The target was the UPF0235 protein EYC68_16785 from a Chloroflexota bacterium.

Target sequence: MTNLFHETREGVTFAVKVIPRAKRDEMVGIENDALKIRLNAPPVEGRANEALVKFLAQTLNIARANVEIVRGETSRNKVVRVRNMTAAQVNELLIISR

Starting minibinder sequence: EFERLKKEVERRVKKRGGKVDEKQAEEILEEILKLLEGKRLSLREMLQIVFKGFRLMRQRGIMTREEEERRIERVAERIREIVERQEQ

Here is the predicted structure of the unmutated complex.
């Protein structure tokens, strides 16, 4: 809860749990210190990753190039890095404004 | 409208810069916040616009990352106040 978003020299990292086959893309809550994100994408590894990157880039209003899955490319439990933002900005956009 | 305001922020920041200047950064920020007044935008959309302004100012050397961090909480509160006034 208190340390969902980690500032590093390379960007802000945070854990995500992906829920595919949803009716819409949305951040639905926090579970085990990971952001639960529903994606309107089939549970096909490349499609869910594309949807996750697109959703985060749109929600944070940053280019997709600044959103990277750094761990868990083939897992529903992923670690994401975003650049060009502070942890506070990510928290405002993903958690507080949802 | 959201896309129009994003381009307006780009235009205003693009005309300035060259060195870190707290007064200039504050003036640009106040201009951006005034652009949001009376607009039909969500809280998220307003945050996105202002945070884009921060990124642009940082890229042009007007604001440091440390200055950006110091301003975020206060600015987010200002934006919430703008949204509250428009929803009344």
């Amino acid at each position: 809860m208190t340390n969902l978003f980690h500032e590093t020299r390379e960007g802000v990292t945070f854990a995500v749990k992906v829920i595919p086959r949803a009716k819409r893309d949305e951040m639905v809550g926090i579970e085990n210190d990971a952001l639960k994100i529903r994606l309107n994408a089939p549970p096909v590894e490349g499609r869910a990753n594309e949807a996750l990157v697109k959703f985060l880039a749109q929600t944070l209003n940053i280019a997709r190039a600044n959103v990277e899955i750094v761990r868990g490319e083939t897992s529903r439990n992923k670690v994401v890095r975003v650049r060009n933002m502070t942890a506070a900005q990510v928290n405002e956009l993903l958690i507080i404004s949802r | 409208e959201f896309e129009r305001l994003k381009k307006e922020v780009e235009r205003r920041v693009k005309k300035r810069g060259g060195k870190v200047d707290e007064k200039q950064a504050e003036e640009i920020l106040e201009e951006i916040l005034k652009l949001l007044e009376g607009k039909r935008l969500s809280l998220r959309e307003m945050l996105q616009i202002v945070f884009k302004g921060f990124r642009l100012m940082r890229q042009r050397g007007i604001m440091t990352r440390e200055e950006e961090e110091r301003r975020i909480e206060r600015v987010a509160e200002r934006i919430r106040e703008i949204v509250e006034r428009q929803e009344q």

Nothing was measured at the bench, and every structure and outcome described here is a computed prediction.

The first mutant carried p.Leu43Ala, in the binder's third helix, where the leucine had rested against target Ser97. Given this mutation, the variant was expected to fall short of the starting design in binding the target. Ala43 made no lasting contact, probably being too short to reach. Farther away, binder Arg58 and Arg65 lost hydrogen bonds to the backbone of target Asn84 and Met85, and binder Glu68 left target Thr86. The starting design remained the incumbent, the best design so far.

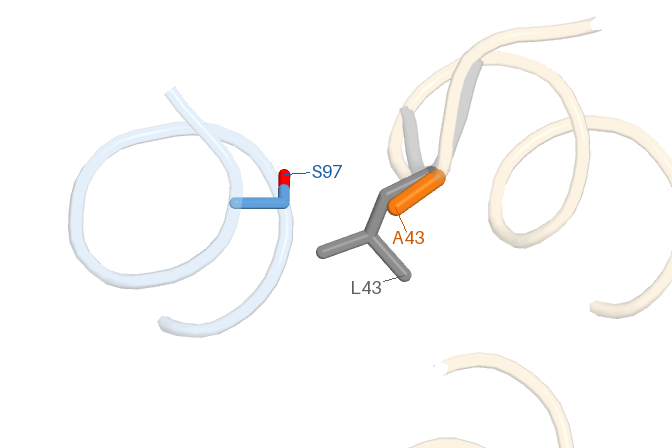
The p.Leu43Ala site beside target Ser97, with the old side chain in gray, the new one in orange and target residues in blue. Dashes in these pictures mark polar contacts in a single prediction; a bond that most other predictions lack is treated as absent in the text.

Next came p.Phe51Thr, also in helix 3, replacing a ring that lay against target Gln89, Glu92 and Leu93. When placed in the incumbent, it shifted predicted binding sharply for the worse. The mutant could not be docked with confidence. A small, polar threonine presumably could not cover the leucine and the neighboring side-chain stems as the broad ring had.

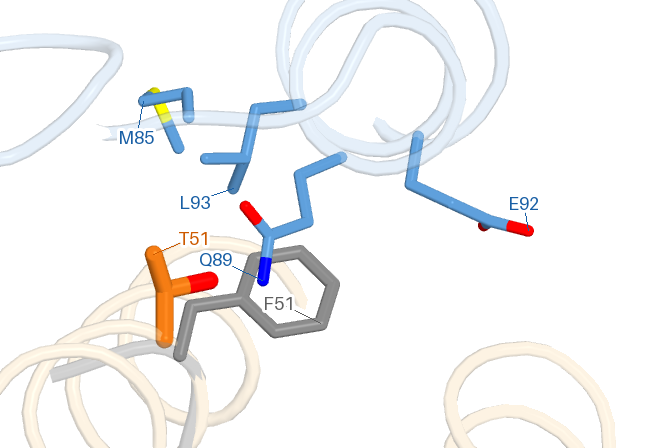
The p.Phe51Thr mutant overlaid on the earlier pose, with target Met85, Gln89, Glu92 and Leu93.

In helix 4, p.Arg80Tyr replaced an arginine that formed a salt bridge with target Glu92. There was reason to expect that this made binding much weaker. No reliable complex emerged. Tyrosine can donate a hydrogen bond, but it has no positive charge to offer a glutamate, which may explain the loss.

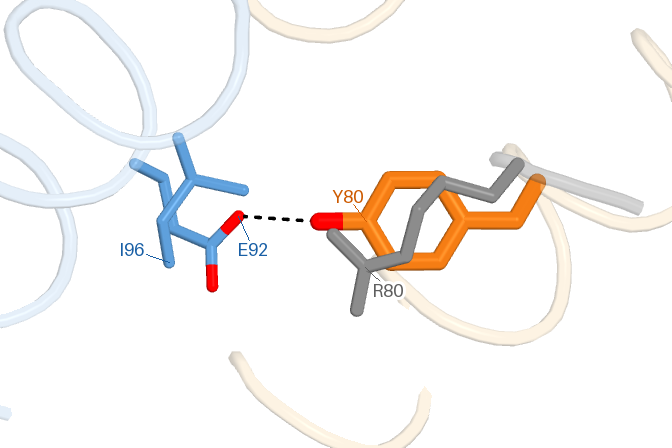
Close-up of p.Arg80Tyr with target Glu92 and Ile96.

The mutation p.Gln48Met altered a helix 3 residue that hydrogen-bonded to the backbone of target Gln58 and Thr59 and leaned on target Asn61. Should it be made, the prediction ran, recognition of the target would deteriorate severely. The mutant's placement was uncertain. Methionine is close to glutamine in size but lacks the amide, so shape alone seemed insufficient here.

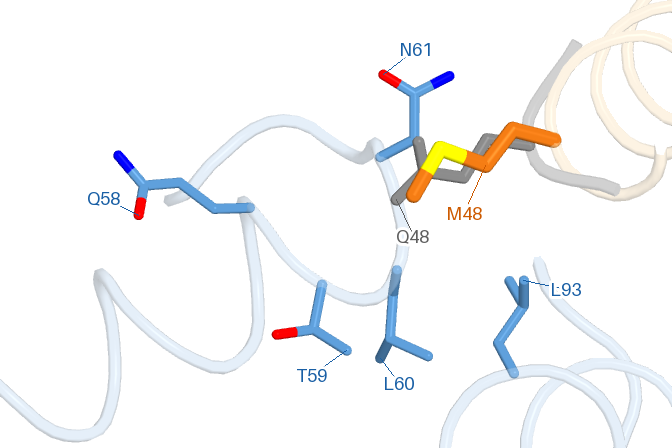
Close-up of p.Gln48Met with target Gln58, Thr59, Leu60, Asn61 and Leu93.

With p.Ile72His, the change fell on a helix 4 side chain nestled against target Thr86, Ala88 and Gln89. This variant was expected to surpass the incumbent in binding the target. His72 gave up Thr86, kept Ala88 and Gln89, and both touched and hydrogen-bonded to Glu92. Binder Leu47, Gln48 and Arg65 gained contacts with target Glu92, Leu93 and Thr86, respectively, while binder Ala76 lost touch with Glu92. A ring that can both pack and donate a hydrogen bond plausibly suited this partly polar patch. The mutant became the incumbent.

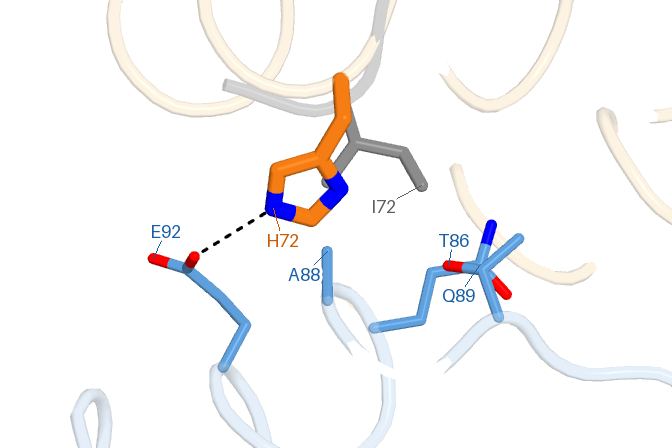
Close-up of p.Ile72His with target Thr86, Ala88, Gln89 and Glu92.

On that background, p.Arg60Ala shortened a helix 3 residue that had no persistent contact with the target. It shifted modelled binding very unfavorably, and no dependable pose was found. The interface contacts did not explain this result, although the arginine may have supported the binder's own fold.

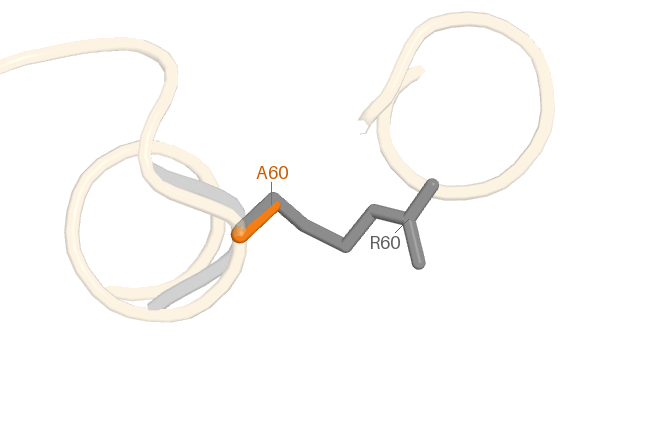
The p.Arg60Ala mutant overlaid on the earlier pose, with no target residue near enough to be drawn.

The mutation p.Gln48Lys returned to the glutamine that bonded to the backbone of target Gln58 and Thr59 and now touched both Asn61 and Leu93. There was reason to expect far weaker binding, and the complex could not be modelled with confidence. Lysine can donate hydrogen bonds, but its longer, charged side chain probably could not reproduce the geometry of a neutral amide.

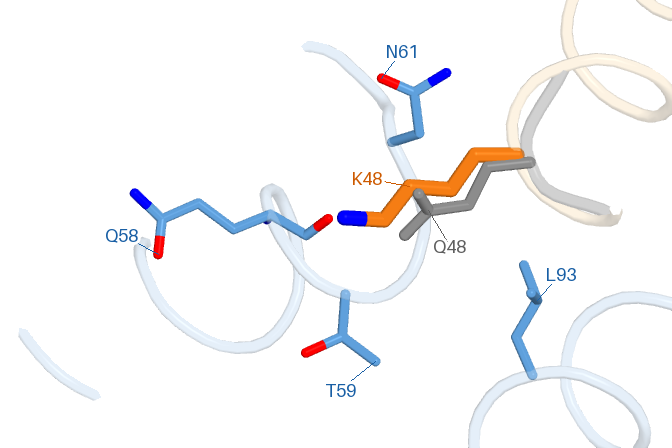
The p.Gln48Lys mutant superposed on the earlier pose, with target Gln58, Thr59, Asn61 and Leu93.

At the same position, p.Gln48Tyr put an aromatic ring in place of the amide that held the target's Gln58 and Thr59 backbone. Recognition was predicted to deteriorate greatly, again without a trustworthy pose. With methionine, lysine and tyrosine all faring badly, the site appeared to need glutamine's particular combination of reach and hydrogen bonding.

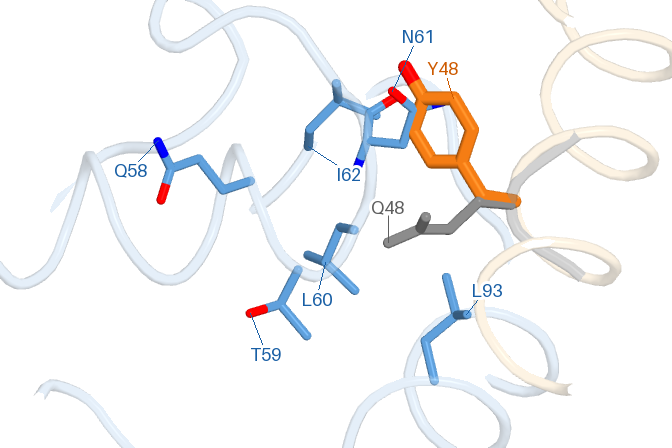
The p.Gln48Tyr mutant set on the earlier pose, with target Gln58, Thr59, Leu60, Asn61, Ile62 and Leu93.

The next mutant, p.His72Lys, exchanged the histidine that sat against target Ala88, Gln89 and Glu92 and hydrogen-bonded to the last of these. It was expected to fall far short of the incumbent, and its position on the target was unresolved. A positive charge near Glu92 was apparently not enough. Isoleucine and histidine both offer more compact packing surfaces than a flexible lysine, which may be what this site required.

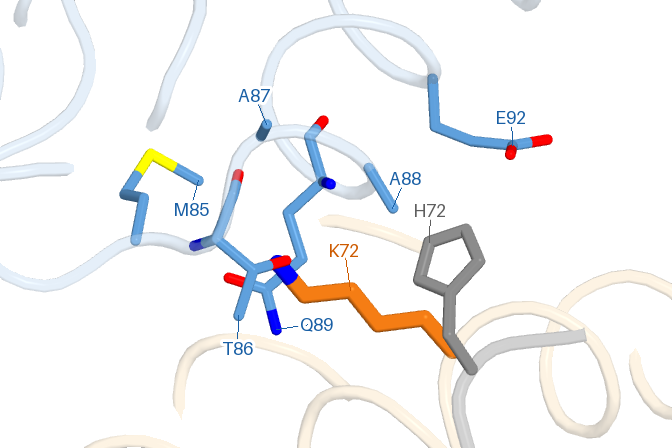
The p.His72Lys mutant overlaid on the earlier pose, with target Met85, Thr86, Ala87, Ala88, Gln89 and Glu92.

Back in helix 3, p.Arg44Trp replaced an arginine whose steady contact in the incumbent was a hydrogen bond to the backbone of target Leu93. The mutation moved computed binding strongly in the unfavorable direction. No convincing arrangement of the two proteins was found. A rigid indole may have been a poor substitute for a flexible, charged side chain near the end of the target's helix.

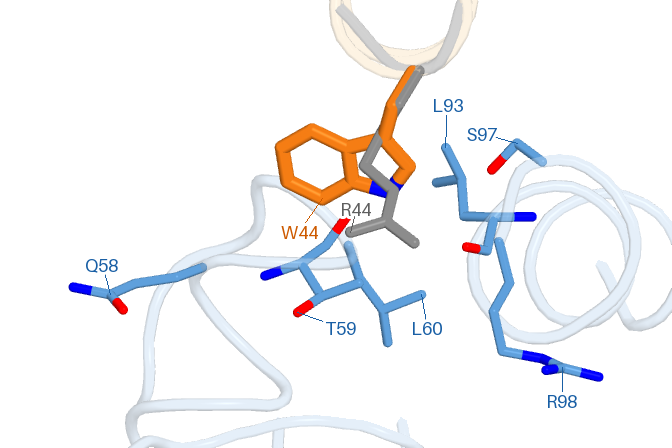
The p.Arg44Trp mutant superposed on the earlier pose, with target Gln58, Thr59, Leu60, Leu93, Ser97 and Arg98.

In helix 4, p.Glu68Asn changed a residue that rested on target Thr86 and hydrogen-bonded to target Gln89. There was reason to expect that it made binding much weaker. The mutant had no well-defined docking position. Asparagine is still polar, but it is uncharged, one carbon shorter and less comfortable in a helix, and any of these differences could have mattered.

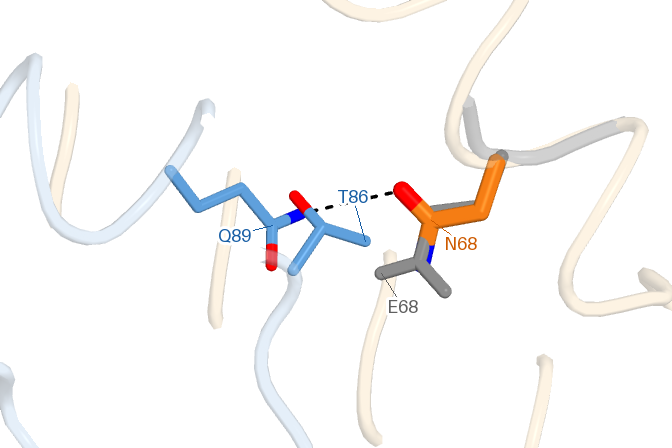
Close-up of p.Glu68Asn with target Thr86 and Gln89.

The mutation p.Phe51Leu substituted an aliphatic side chain for the ring covering target Gln89, Glu92 and Leu93. Should it be made, recognition was predicted to decline steeply. The model could not settle on a complex. Since leucine is also hydrophobic, the result suggested that the size or flatness of phenylalanine mattered as well.

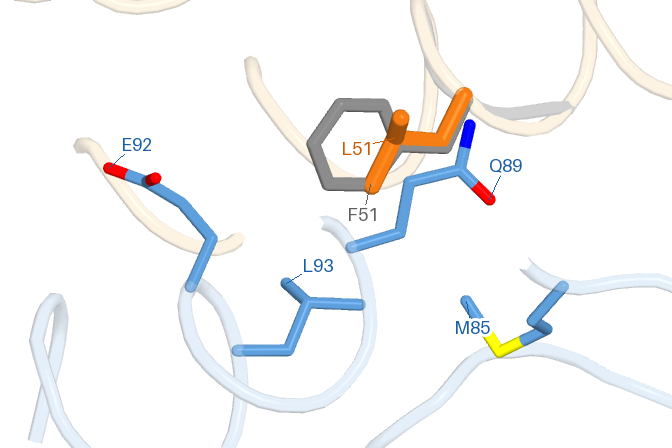
The p.Phe51Leu mutant set on the earlier pose, with target Met85, Gln89, Glu92 and Leu93.

With p.Phe51Ala, the same ring over target Gln89, Glu92 and Leu93 was cut back to a methyl group. The variant was expected to bind far less well than the incumbent, and it too lacked a credible pose. Threonine, leucine and alanine are all smaller than phenylalanine, so each probably left a gap in the middle of the interface.

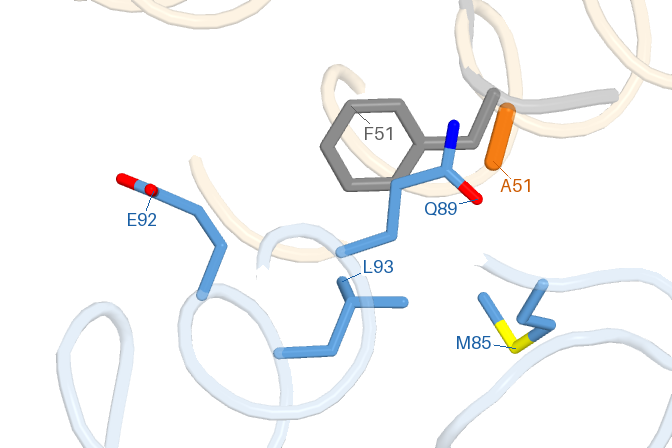
The p.Phe51Ala mutant overlaid on the earlier pose, with target Met85, Gln89, Glu92 and Leu93.

The mutation p.Arg44Leu revisited the arginine bonded to the backbone of target Leu93. Placed in the incumbent, it shifted predicted binding heavily for the worse and left the docking uncertain. Leucine is much smaller than tryptophan, so excess bulk could not account for both results. The loss of a long, positively charged side chain was a likelier common cause.

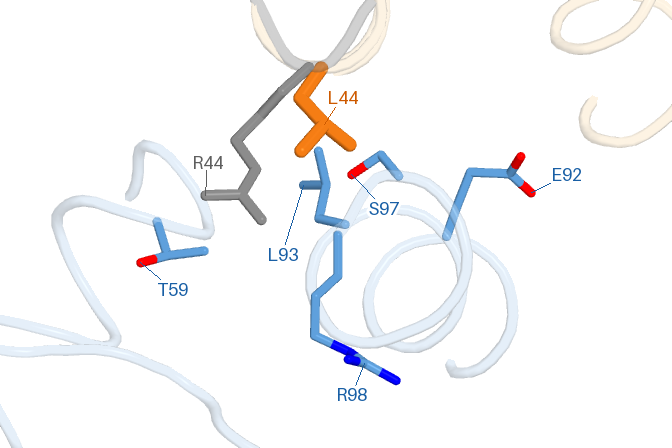
The p.Arg44Leu mutant superposed on the earlier pose, with target Thr59, Glu92, Leu93, Ser97 and Arg98.

Also in helix 3, p.Lys52Phe replaced a lysine that only grazed target Asn61. There was reason to expect that this made binding much stronger. Phe52 likewise just brushed Asn61, and binder Arg44 lost its hydrogen bond to target Leu93, showing that this particular bond was dispensable in the model. The contacts did not account for the gain, though the ring may have steadied the binder's own packing. This mutant, which retained His72, became the incumbent.

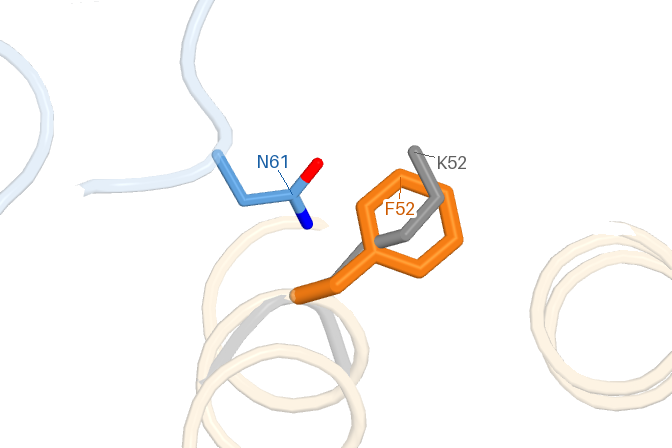
Close-up of p.Lys52Phe with target Asn61.

In helix 4, p.Arg65His altered an arginine that formed a salt bridge with target Glu7, hydrogen-bonded to the backbone of Met85 and lay against Thr86. Should it be made, recognition was predicted to continue essentially unaltered. His65 hydrogen-bonded to Glu7 and stayed on Thr86, but the Met85 bond disappeared, as did the contact between binder Glu69 and Thr86. A polar partner for Glu7 seemed sufficient even without a full charge. The incumbent kept its arginine.

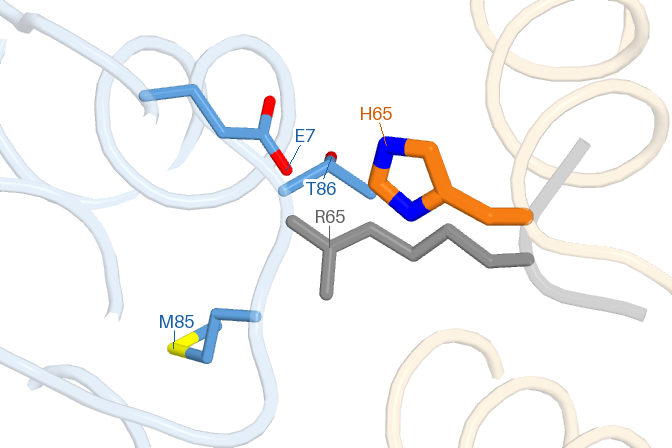
Close-up of p.Arg65His with target Glu7, Met85 and Thr86.

The mutation p.Lys6Tyr lay in helix 1, where the lysine hydrogen-bonded to target Asn61 in the incumbent. The variant was expected to fall short in binding the target. Tyr6 preserved a hydrogen bond to Asn61 and also packed against it, but binder Gln48 lost contact with target Leu93. The ring may have nudged that sensitive glutamine, which shared Asn61 as a partner, so an added local contact brought no overall benefit.

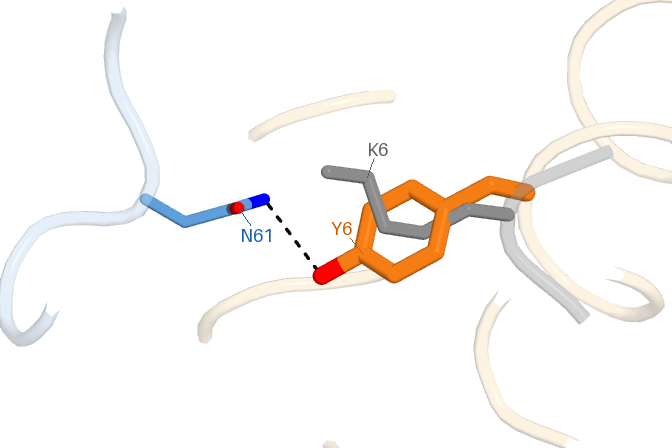
Close-up of p.Lys6Tyr with target Asn61.

In helix 3, p.Arg58Met replaced an arginine that hydrogen-bonded to the backbone of target Asn84. It shifted computed binding very unfavorably. Met58 made no stable contact with the target. Methionine keeps much of arginine's length but has no donor for a backbone carbonyl, so the polar tip was probably what had anchored this loop.

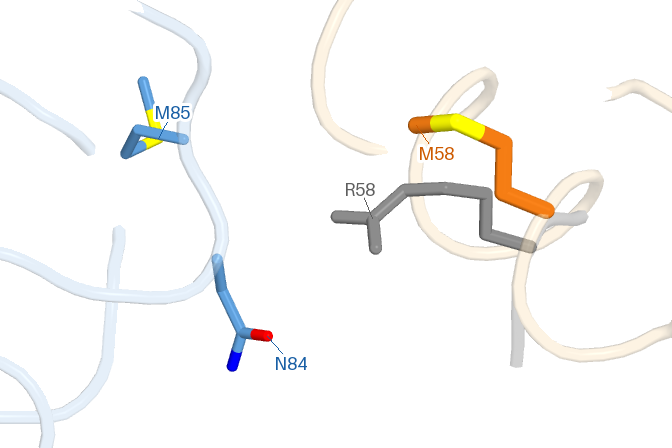
Close-up of p.Arg58Met with target Asn84 and Met85.

The mutation p.Arg80Asn changed the helix 4 arginine paired with target Glu92 through a salt bridge. There was reason to expect much weaker binding, and no secure pose was obtained. Asparagine, like tyrosine before it, is polar but neutral, which pointed to a need for positive charge within reach of the glutamate.

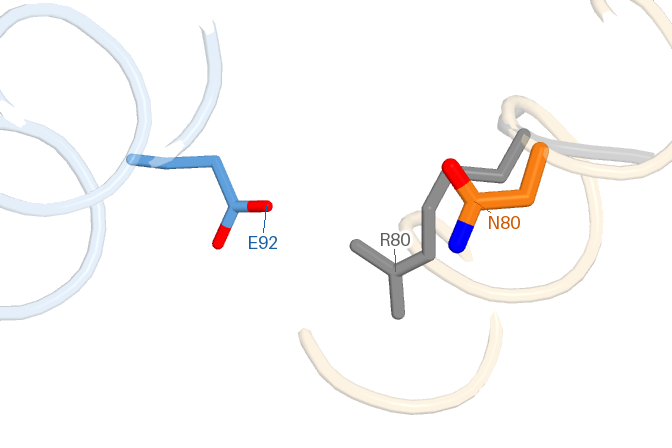
The p.Arg80Asn mutant set on the earlier pose, with target Glu92.

The best design overall was therefore p.Lys52Phe + p.Ile72His. It was predicted to bind far better than the starting design, and its interface was modelled with confidence.

Final sequence: EFERLKKEVERRVKKRGGKVDEKQAEEILEEILKLLEGKRLSLREMLQIVFFGFRLMRQRGIMTREEEERRHERVAERIREIVERQEQ

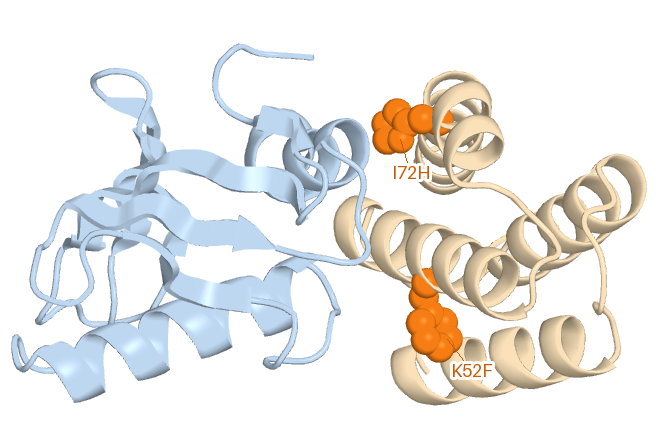
The whole final complex, with the target in pale blue, the binder in pale orange and the side chains that differ from the start as orange spheres.

Taken together, the predictions favored a binder whose third and fourth helices embraced the target helix bearing Gln89, Glu92 and Leu93. That surface called for a large aromatic side chain at binder position 51, supported by Leu47 and by Leu43 against target Ser97. Target Glu92 was best served by a positively charged Arg80 and by His72, which could pack and hydrogen-bond at once. Binder Glu68 suited target Thr86 and Gln89.

Exposed target backbone favored well-placed donors: glutamine at binder position 48 for Gln58 and Thr59, and arginine at 58 for Asn84. Binder Arg55 bonded to the backbone of target Asn61 but was never varied. Position 65 accepted either arginine or histidine opposite target Glu7. The predictions also preferred arginine at 44, which ended up against target Thr59, along with Phe52 and Arg60, whose value the contacts did not explain.

The changes to avoid, by these predictions, were shrinking Phe51 or Leu43, replacing Gln48, putting hydrophobic residues at 44 or 58, neutralizing Arg80, shortening Glu68 or Arg60, and introducing lysine at 72 or tyrosine at 6.